Scientist: The binder covers a helix and a neighbouring strand on a DUF2922 domain-containing protein from Clostridium.

The target sequence is: MSKLLVMNFITNKGKKMNIKVKDIKPDIEEETVAEVMNAIIDKNVFLSAAGKPVEIASAQVVETTVTDIDV

The starting nanobody is: EVQLVESGGGLVQPGGSLRLSCAASGRLFLIYSVGWFRQAPGKGRELVASIRIIGGSTYYPDSVEGRFTISRDNAKRMVYLQMNSLRAEDTAVYYCAASSGTDTEERYRYWGQGTQVTVSS

Predicted starting complex, target first:
Amino acid sequence: MSKLLVMNFITNKGKKMNIKVKDIKPDIEEETVAEVMNAIIDKNVFLSAAGKPVEIASAQVVETTVTDIDV
Amino acid sequence: EVQLVESGGGLVQPGGSLRLSCAASGRLFLIYSVGWFRQAPGKGRELVASIRIIGGSTYYPDSVEGRFTISRDNAKRMVYLQMNSLRAEDTAVYYCAASSGTDTEERYRYWGQGTQVTVSS
């Protein structure tokens, strides 16, 4: 079972972008997510065709379970 | 969603002091900064102080610099505005507001109901 943190932002061009972090701790706290998202905006090191992140939009933890099916 | 509730407004004499409080609740990860705005009758809203929730850096316009101090207590989810050396022109409704991103007025998406501050003899 793996957990993916998806952090969604609005860019300086008014577009959407996201940054994903794999294999996060299962009990990640909202405060930790806030610190990471603030740091992403402040450090200004993420750049995409959509622009750079300037605003927090949302965040989700996505959990993926893989179950093998025998044939 | 973020909910903001102001308190601490009231009537004070010129030269006096007041401390405004802003209690935040809800999805606090949405908050990049908190600001205090004021609006006098017939005038537009103006930002009088802001603070980054992470790192604590502050901003003040010249009109209140040296008289107003914004501070935060993240553990209590509180932001405060200490107002000293109050003048009649400081009379306004004061609003606590939260921005979800870099400071522009358009990114202040969450607003309290406001608290009246009156400076009068």
């Amino acid at each position: 079972m793996s957990k993916l943190l998806v952090m969604n932002f609005i860019t300086n061009k008014g577009k959407k972008m996201n940054i994903k972090v794999k294999d996060i701790k299962p009990d990640i706290e909202e405060e930790t997510v806030a610190e990471v998202m603030n740091a992403i905006i402040d450090k200004n090191v993420f750049l995409s065709a959509a622009g750079k992140p300037v605003e927090i939009a949302s965040a989700q933890v996505v959990e993926t379970t893989v179950t093998d099916i025998d044939v | 969603e973020v909910q903001l509730v102001e308190s601490g407004g009231g009537l004070v004499q010129p030269g006096g002091s007041l401390r405004l409080s802003c209690a935040a609740s809800g999805r606090l990860f949405l908050i990049y900064s908190v600001g205090w705005f004021r609006q006098a009758p017939g005038k537009g809203r103006e930002l009088v102080a802001s603070i980054r929730i992470i790192g604590g850096s502050t901003y003040y316009p010249d009109s209140v610099e040296g008289r107003f101090t914004i501070s935060r207590d993240n553990a209590k989810r509180m932001v405060y505005l200490q107002m000293n050396s109050l003048r009649a022109e400081d009379t306004a409704v004061y609003y606590c507001a939260a921005s979800s991103g870099t400071d522009t007025e358009e990114r202040y998406r969450y607003w309290g109901q406001g608290t009246q501050v009156t400076v009068s003899s």

Numbering runs sequentially along each chain, with no antibody scheme. What are the outcomes based on?

Colleague: Every structure and every verdict on binding is a prediction from a modelled interface, with nothing measured.

Scientist: After I31F, Y32H and S100V, how well does it bind?

Colleague: Less well, by prediction, so the starting design stays. Originally, binder Ile31 grazes target Asn38, binder Tyr32 hydrogen-bonds to target Asp42, and binder Ser100 to target Glu55. Both hydroxyls disappear, but the new pose is uncertain and no replacement can be singled out.

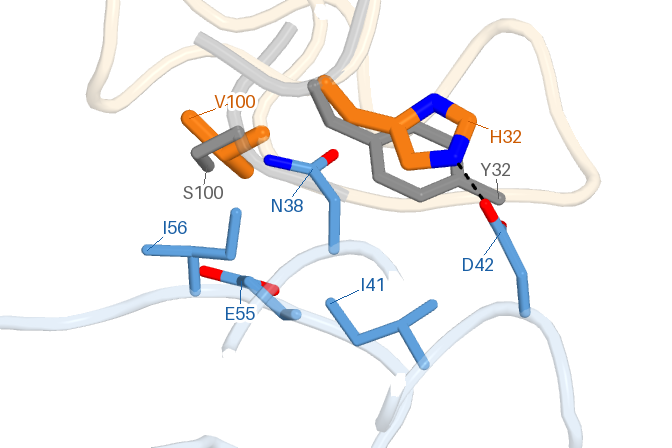
Y32H and S100V, with old side chains gray, new ones orange, and target Asn38, Ile41, Asp42, Glu55 and Ile56 blue. Dashes in these pictures mark polar contacts in a single prediction; the text follows the consensus of the predictions, so the two can differ.

Scientist: What is the effect of Y32N alone?

Colleague: Very unfavourable: predicted binding suffers badly. In the binder's CDR1, Tyr32 rests against target Asn38 and Ile41 while bonding to Asp42. Asparagine is probably too short to do both, and the binder cannot be placed reliably.

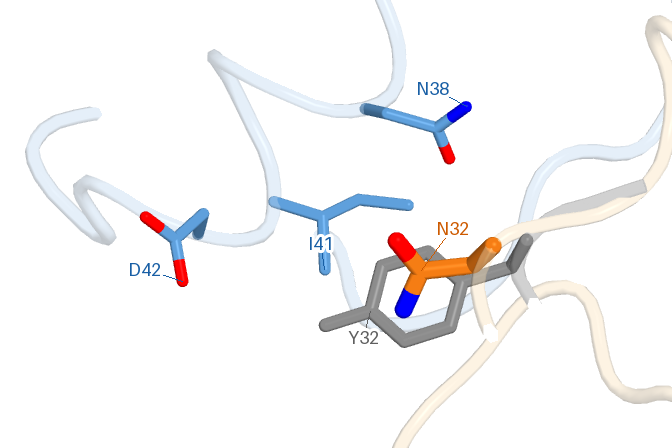
Y32N beside target Asn38, Ile41 and Asp42.

Scientist: Consider R52H, T102V and R107M. Do they raise, lower or preserve binding?

Colleague: They lower predicted binding sharply. Binder Arg52 and Arg107 form salt bridges with target Asp42 and Glu55 respectively, while binder Thr102 pairs its backbone with target Val54. No dependable pose emerges, though losing two positive charges opposite acidic residues is a plausible cause.

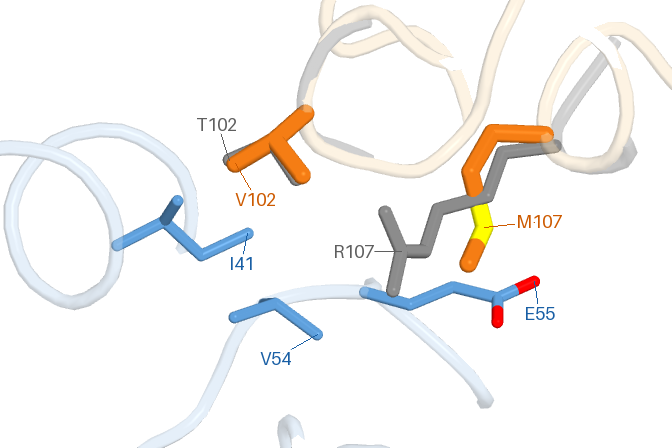
T102V and R107M near target Ile41, Val54 and Glu55.

Scientist: Where does R52S land relative to the best design so far?

Colleague: Far below it in predicted binding, with the pose unresolved. Arg52, in the binder's CDR2, hydrogen-bonds to target Asn38 besides pairing with Asp42. Serine has neither the reach nor the charge, which likely explains the drop.

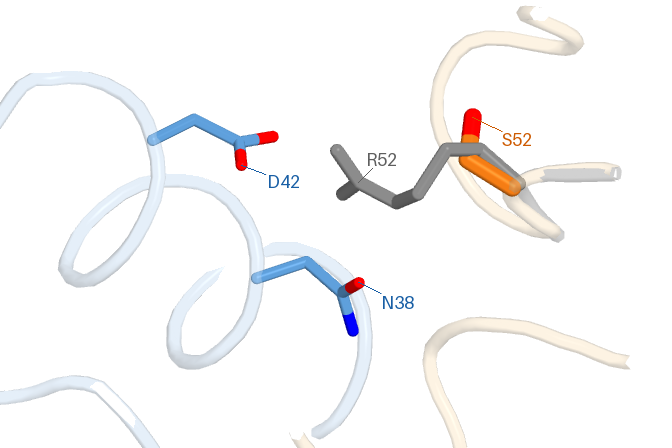
R52S laid onto the earlier design's pose, with target Asn38 and Asp42.

Scientist: Would F29W, I54T and T102N strengthen the grip?

Colleague: No, the modelled grip is much weaker. Binder Phe29 nestles between helix and strand, against target residues including Ala34, Met37 and Ile56. Binder Ile54 leans on the helix, and binder Thr102 on target Val54. Tryptophan may be too bulky, but three replacements and an uncertain pose leave that open.

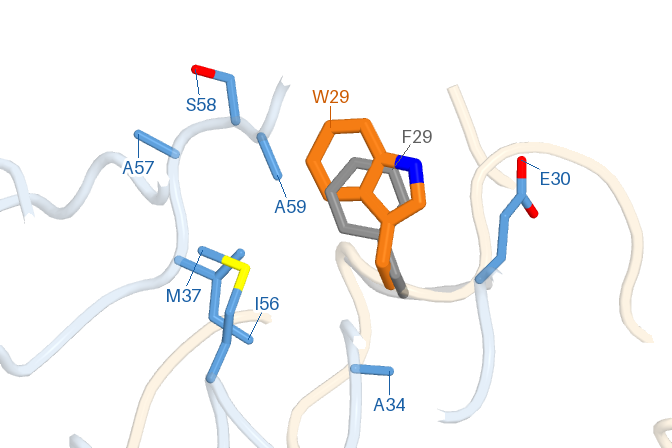
F29W among target Glu30, Ala34, Met37 and Ile56 through Ala59.

Scientist: How well does it bind after I54G?

Colleague: Far less well, the prediction says. Binder Ile54 covers target Glu35 and Asn38. Glycine removes that side chain and may loosen the loop, and no convincing pose remains.

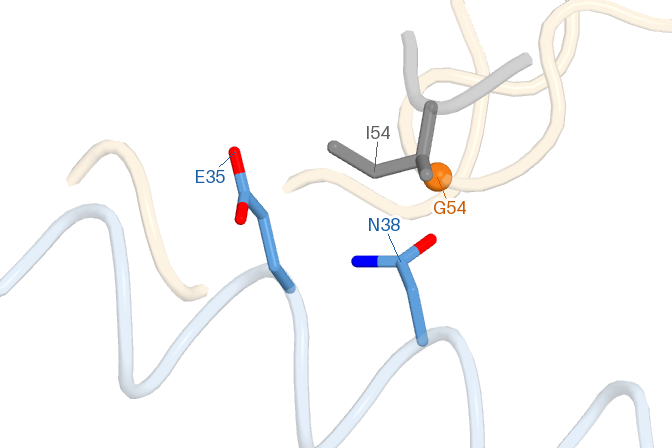
I54G beside target Glu35 and Asn38.

Scientist: How would you characterise F29Y?

Colleague: Favourable: predicted binding improves, making this the best design so far. Like phenylalanine, binder Tyr29 touches target Glu30, Ala34, Ser58 and Ala59, though here it meets Val33 instead of Met37 and Ile56. It gains a hydrogen bond to the backbone of target Ala59, and its own backbone bonds to target Glu30. The hydroxyl seems to anchor a ring that already fits.

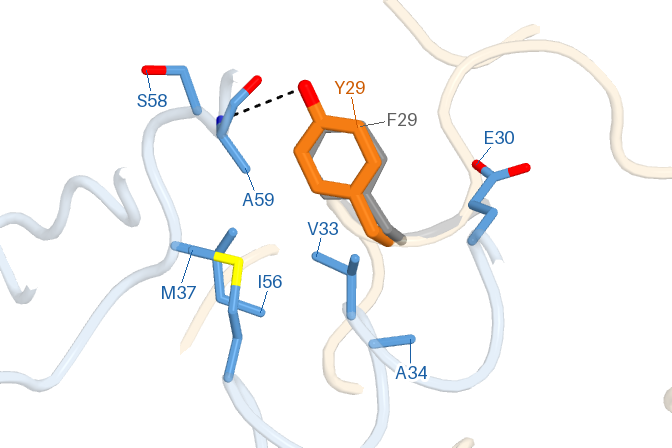
F29Y among target Glu30, Val33, Ala34, Met37, Ile56, Ser58 and Ala59.

Scientist: Consider adding S100T. Does binding rise, fall or hold?

Colleague: It is predicted to rise, so S100T is carried forward with F29Y. In the binder's CDR3, Thr100 keeps serine's hydrogen bond and packing with target Glu55, and its backbone pairing with target Ile56. These unchanged contacts don't explain the gain, though threonine's preference for strand geometry might.

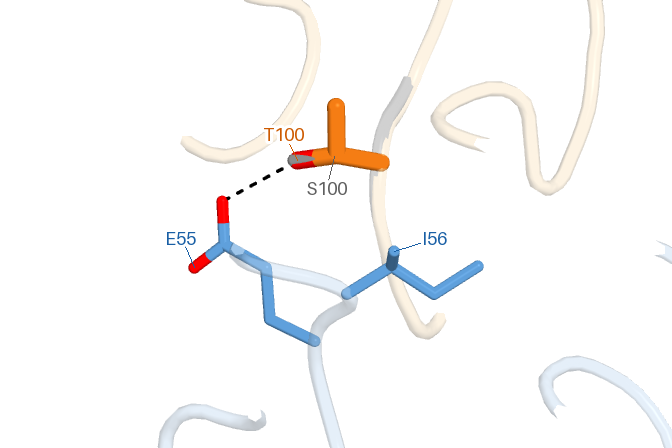
S100T beside target Glu55 and Ile56.

Scientist: Where does a design with I31V, T100L and R107K land?

Colleague: Far below the best design so far, as computed. Binder Val31 still only brushes target Asn38. Binder Leu100 keeps the backbone pairing but loses the hydrogen bond to target Glu55, and binder Lys107 makes no lasting contact where arginine forms a salt bridge. Packing around CDR1 also shifts, but the looser hold on target Glu55 is a likely cause.

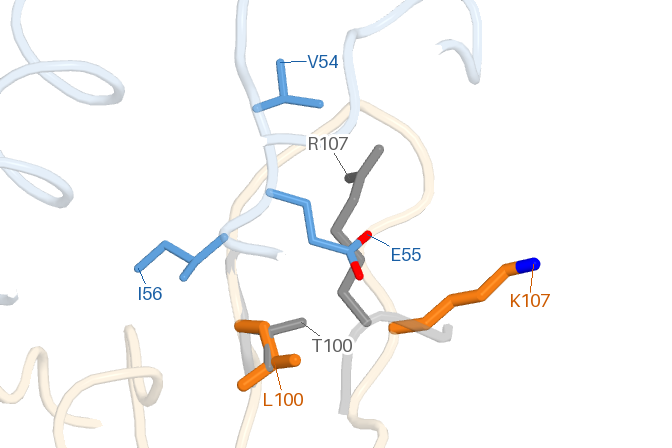
T100L and R107K near target Val54, Glu55 and Ile56.

Scientist: Would Y32Q tighten the grip?

Colleague: No, it is expected to weaken it greatly, and the pose becomes doubtful. Binder Tyr32 lies against target Ile41 and bonds to Asp42. Glutamine can hydrogen-bond too, but presumably cannot replace the flat, rigid ring.

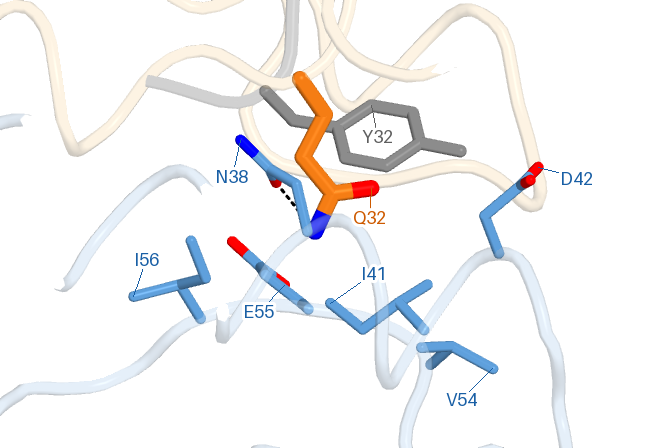
Y32Q with target Asn38, Ile41, Asp42 and Val54 through Ile56.

Scientist: After T102V alone, how well does it bind?

Colleague: About as well as before, by prediction, so threonine stays. Binder Val102 retains the backbone hydrogen bond with target Val54 and adds some packing there. A backbone bond needs no hydroxyl, which may explain the tolerance.

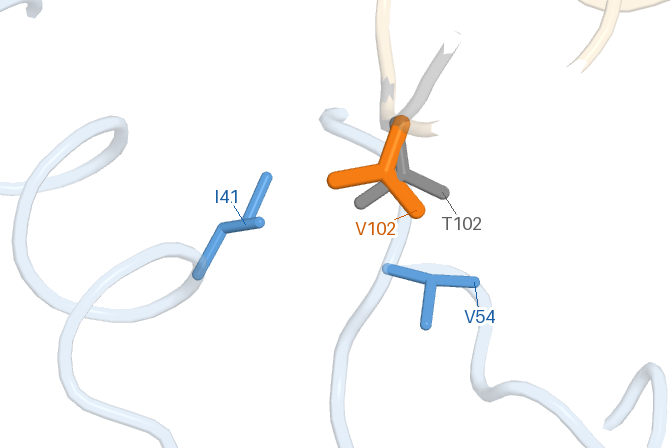
T102V near target Ile41 and Val54.

Scientist: What effect does Y32G have?

Colleague: A strongly unfavourable one on computed binding, with no trustworthy pose. Glycine offers nothing to replace tyrosine's contacts with target Ile41 and Asp42, again suggesting that the binder depends on them.

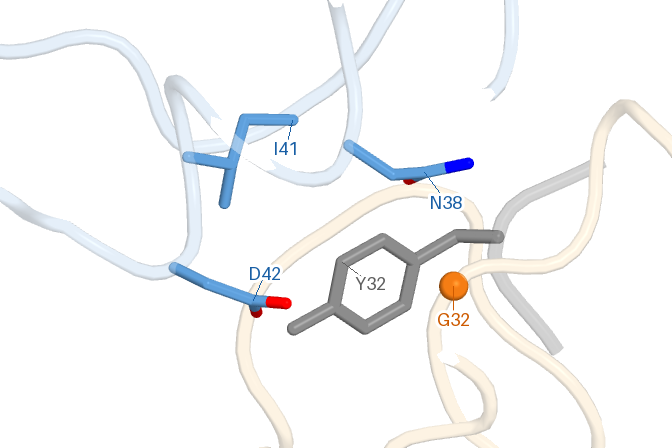
Y32G beside target Asn38, Ile41 and Asp42.

Scientist: Take L30F, R52D and I54T. Is binding raised, lowered or preserved?

Colleague: Greatly lowered in the prediction. Binder Leu30 only skims the target strand, whereas binder Arg52 and Ile54 engage the helix. Aspartate could repel target Asp42, and threonine offers target Glu35 and Asn38 less nonpolar surface. The pose is unsettled, and the effects cannot be separated.

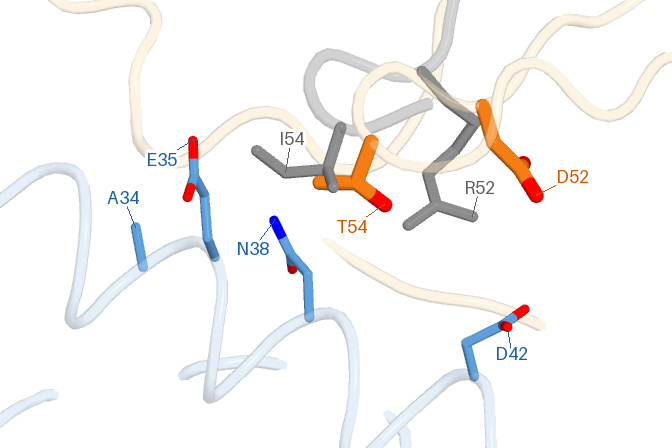
I54T and R52D near target Ala34, Glu35, Asn38 and Asp42.

Scientist: Where do I54R, G101I and T102F put the design?

Colleague: Far below the best design so far in modelled binding. Arginine puts a long, charged chain where binder Ile54 meets the helix. Binder Gly101 lightly touches target Val54 and Glu55, beside the backbone bond from binder Thr102, so bulk there might disrupt strand pairing. Without a reliable pose, that is conjecture.

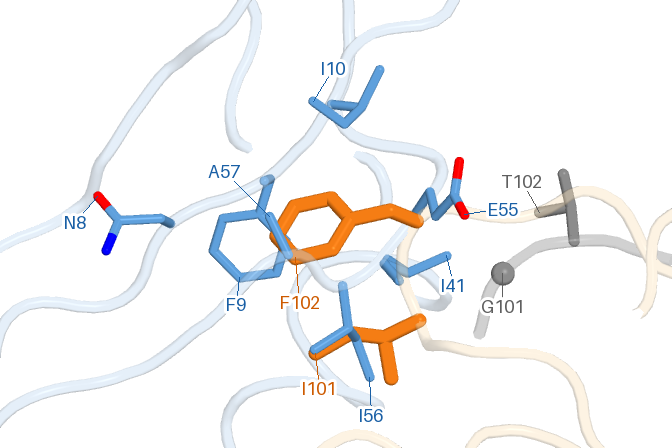
T102F and G101I laid onto the earlier design's pose, with target residues including Phe9, Ile41, Glu55 and Ile56.

Scientist: Would Y29F, L30F and I54V strengthen the grip?

Colleague: No, the predicted grip is far weaker. Binder Phe29 loses tyrosine's hydrogen bonds and touches only target Glu30 and Ala34, and binder Leu28 loses its backbone bond to target Glu30. Binder Phe30 settles against target Ile56 and Ser58, while binder Val54 keeps isoleucine's contacts. The losses point tentatively to CDR1.

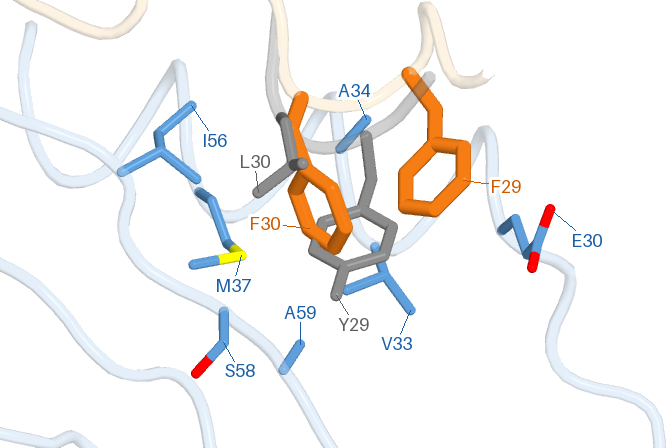
Y29F and L30F among target residues including Glu30, Ala34, Ile56 and Ser58.

Scientist: After I54V, G55I and Y108V, how well does it bind?

Colleague: Better, by prediction, and all three are kept. Binder Val54 still covers target Glu35 and Asn38 and adds Ala34. Binder positions 55 and 108 make no persistent target contact before or after. Elsewhere, binder Tyr29 gains packing with target Ile56, and binder Tyr32 with target Asn38. The loops may seat more snugly, but no single replacement can take the credit.

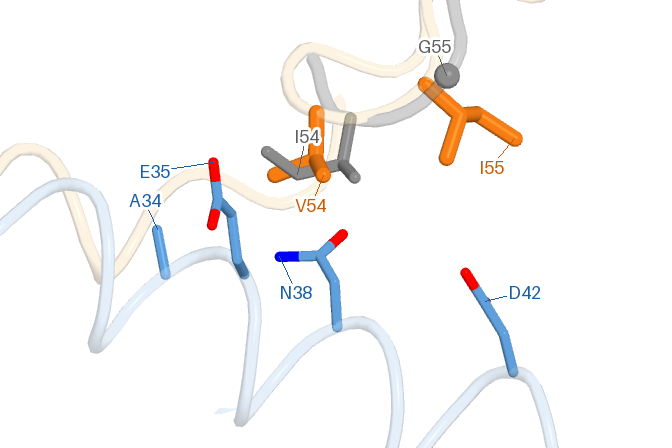
I54V and G55I near target Ala34, Glu35, Asn38 and Asp42.

Scientist: Which design is best overall?

Colleague: The one carrying F29Y, I54V, G55I, S100T and Y108V. It is predicted to bind far better than the start, with a confidently modelled interface.

Its sequence is: EVQLVESGGGLVQPGGSLRLSCAASGRLYLIYSVGWFRQAPGKGRELVASIRIVIGSTYYPDSVEGRFTISRDNAKRMVYLQMNSLRAEDTAVYYCAASTGTDTEERVRYWGQGTQVTVSS

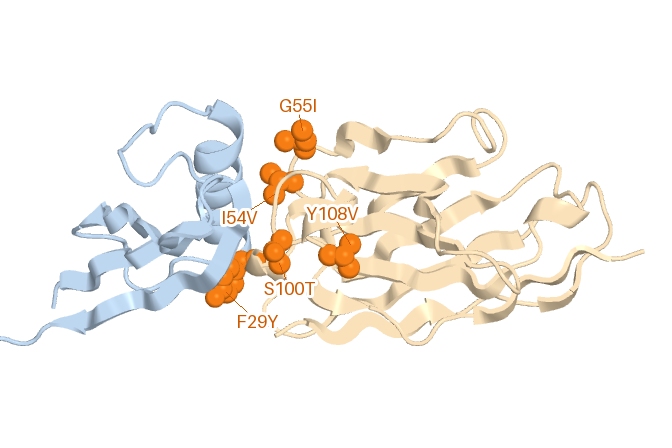
The whole final complex, with the target pale blue, the binder pale orange, and side chains that differ from the start as orange spheres.

Scientist: So what does this target want from a binder?

Colleague: Between helix and strand, the predictions favour tyrosine at binder position 29, combining ring packing with a bond to the backbone of target Ala59. Along the helix, they favour binder Tyr32 and Arg52 around target Asn38 and Asp42, and a branched hydrophobic residue, valine or isoleucine, at binder position 54.

Along the strand, they favour backbone pairing from threonine at binder position 100 and threonine or valine at 102, with binder Thr100, Arg107 and Arg109 surrounding target Glu55, though neither arginine is tested alone.

They argue against giving up the binder's ring at 32, its arginine at 52 or its side chain at 54. Less certainly, since those replacements come in combinations, they also discourage tryptophan at 29, bulky residues at 100 to 102, and removing the polar partners of target Glu55.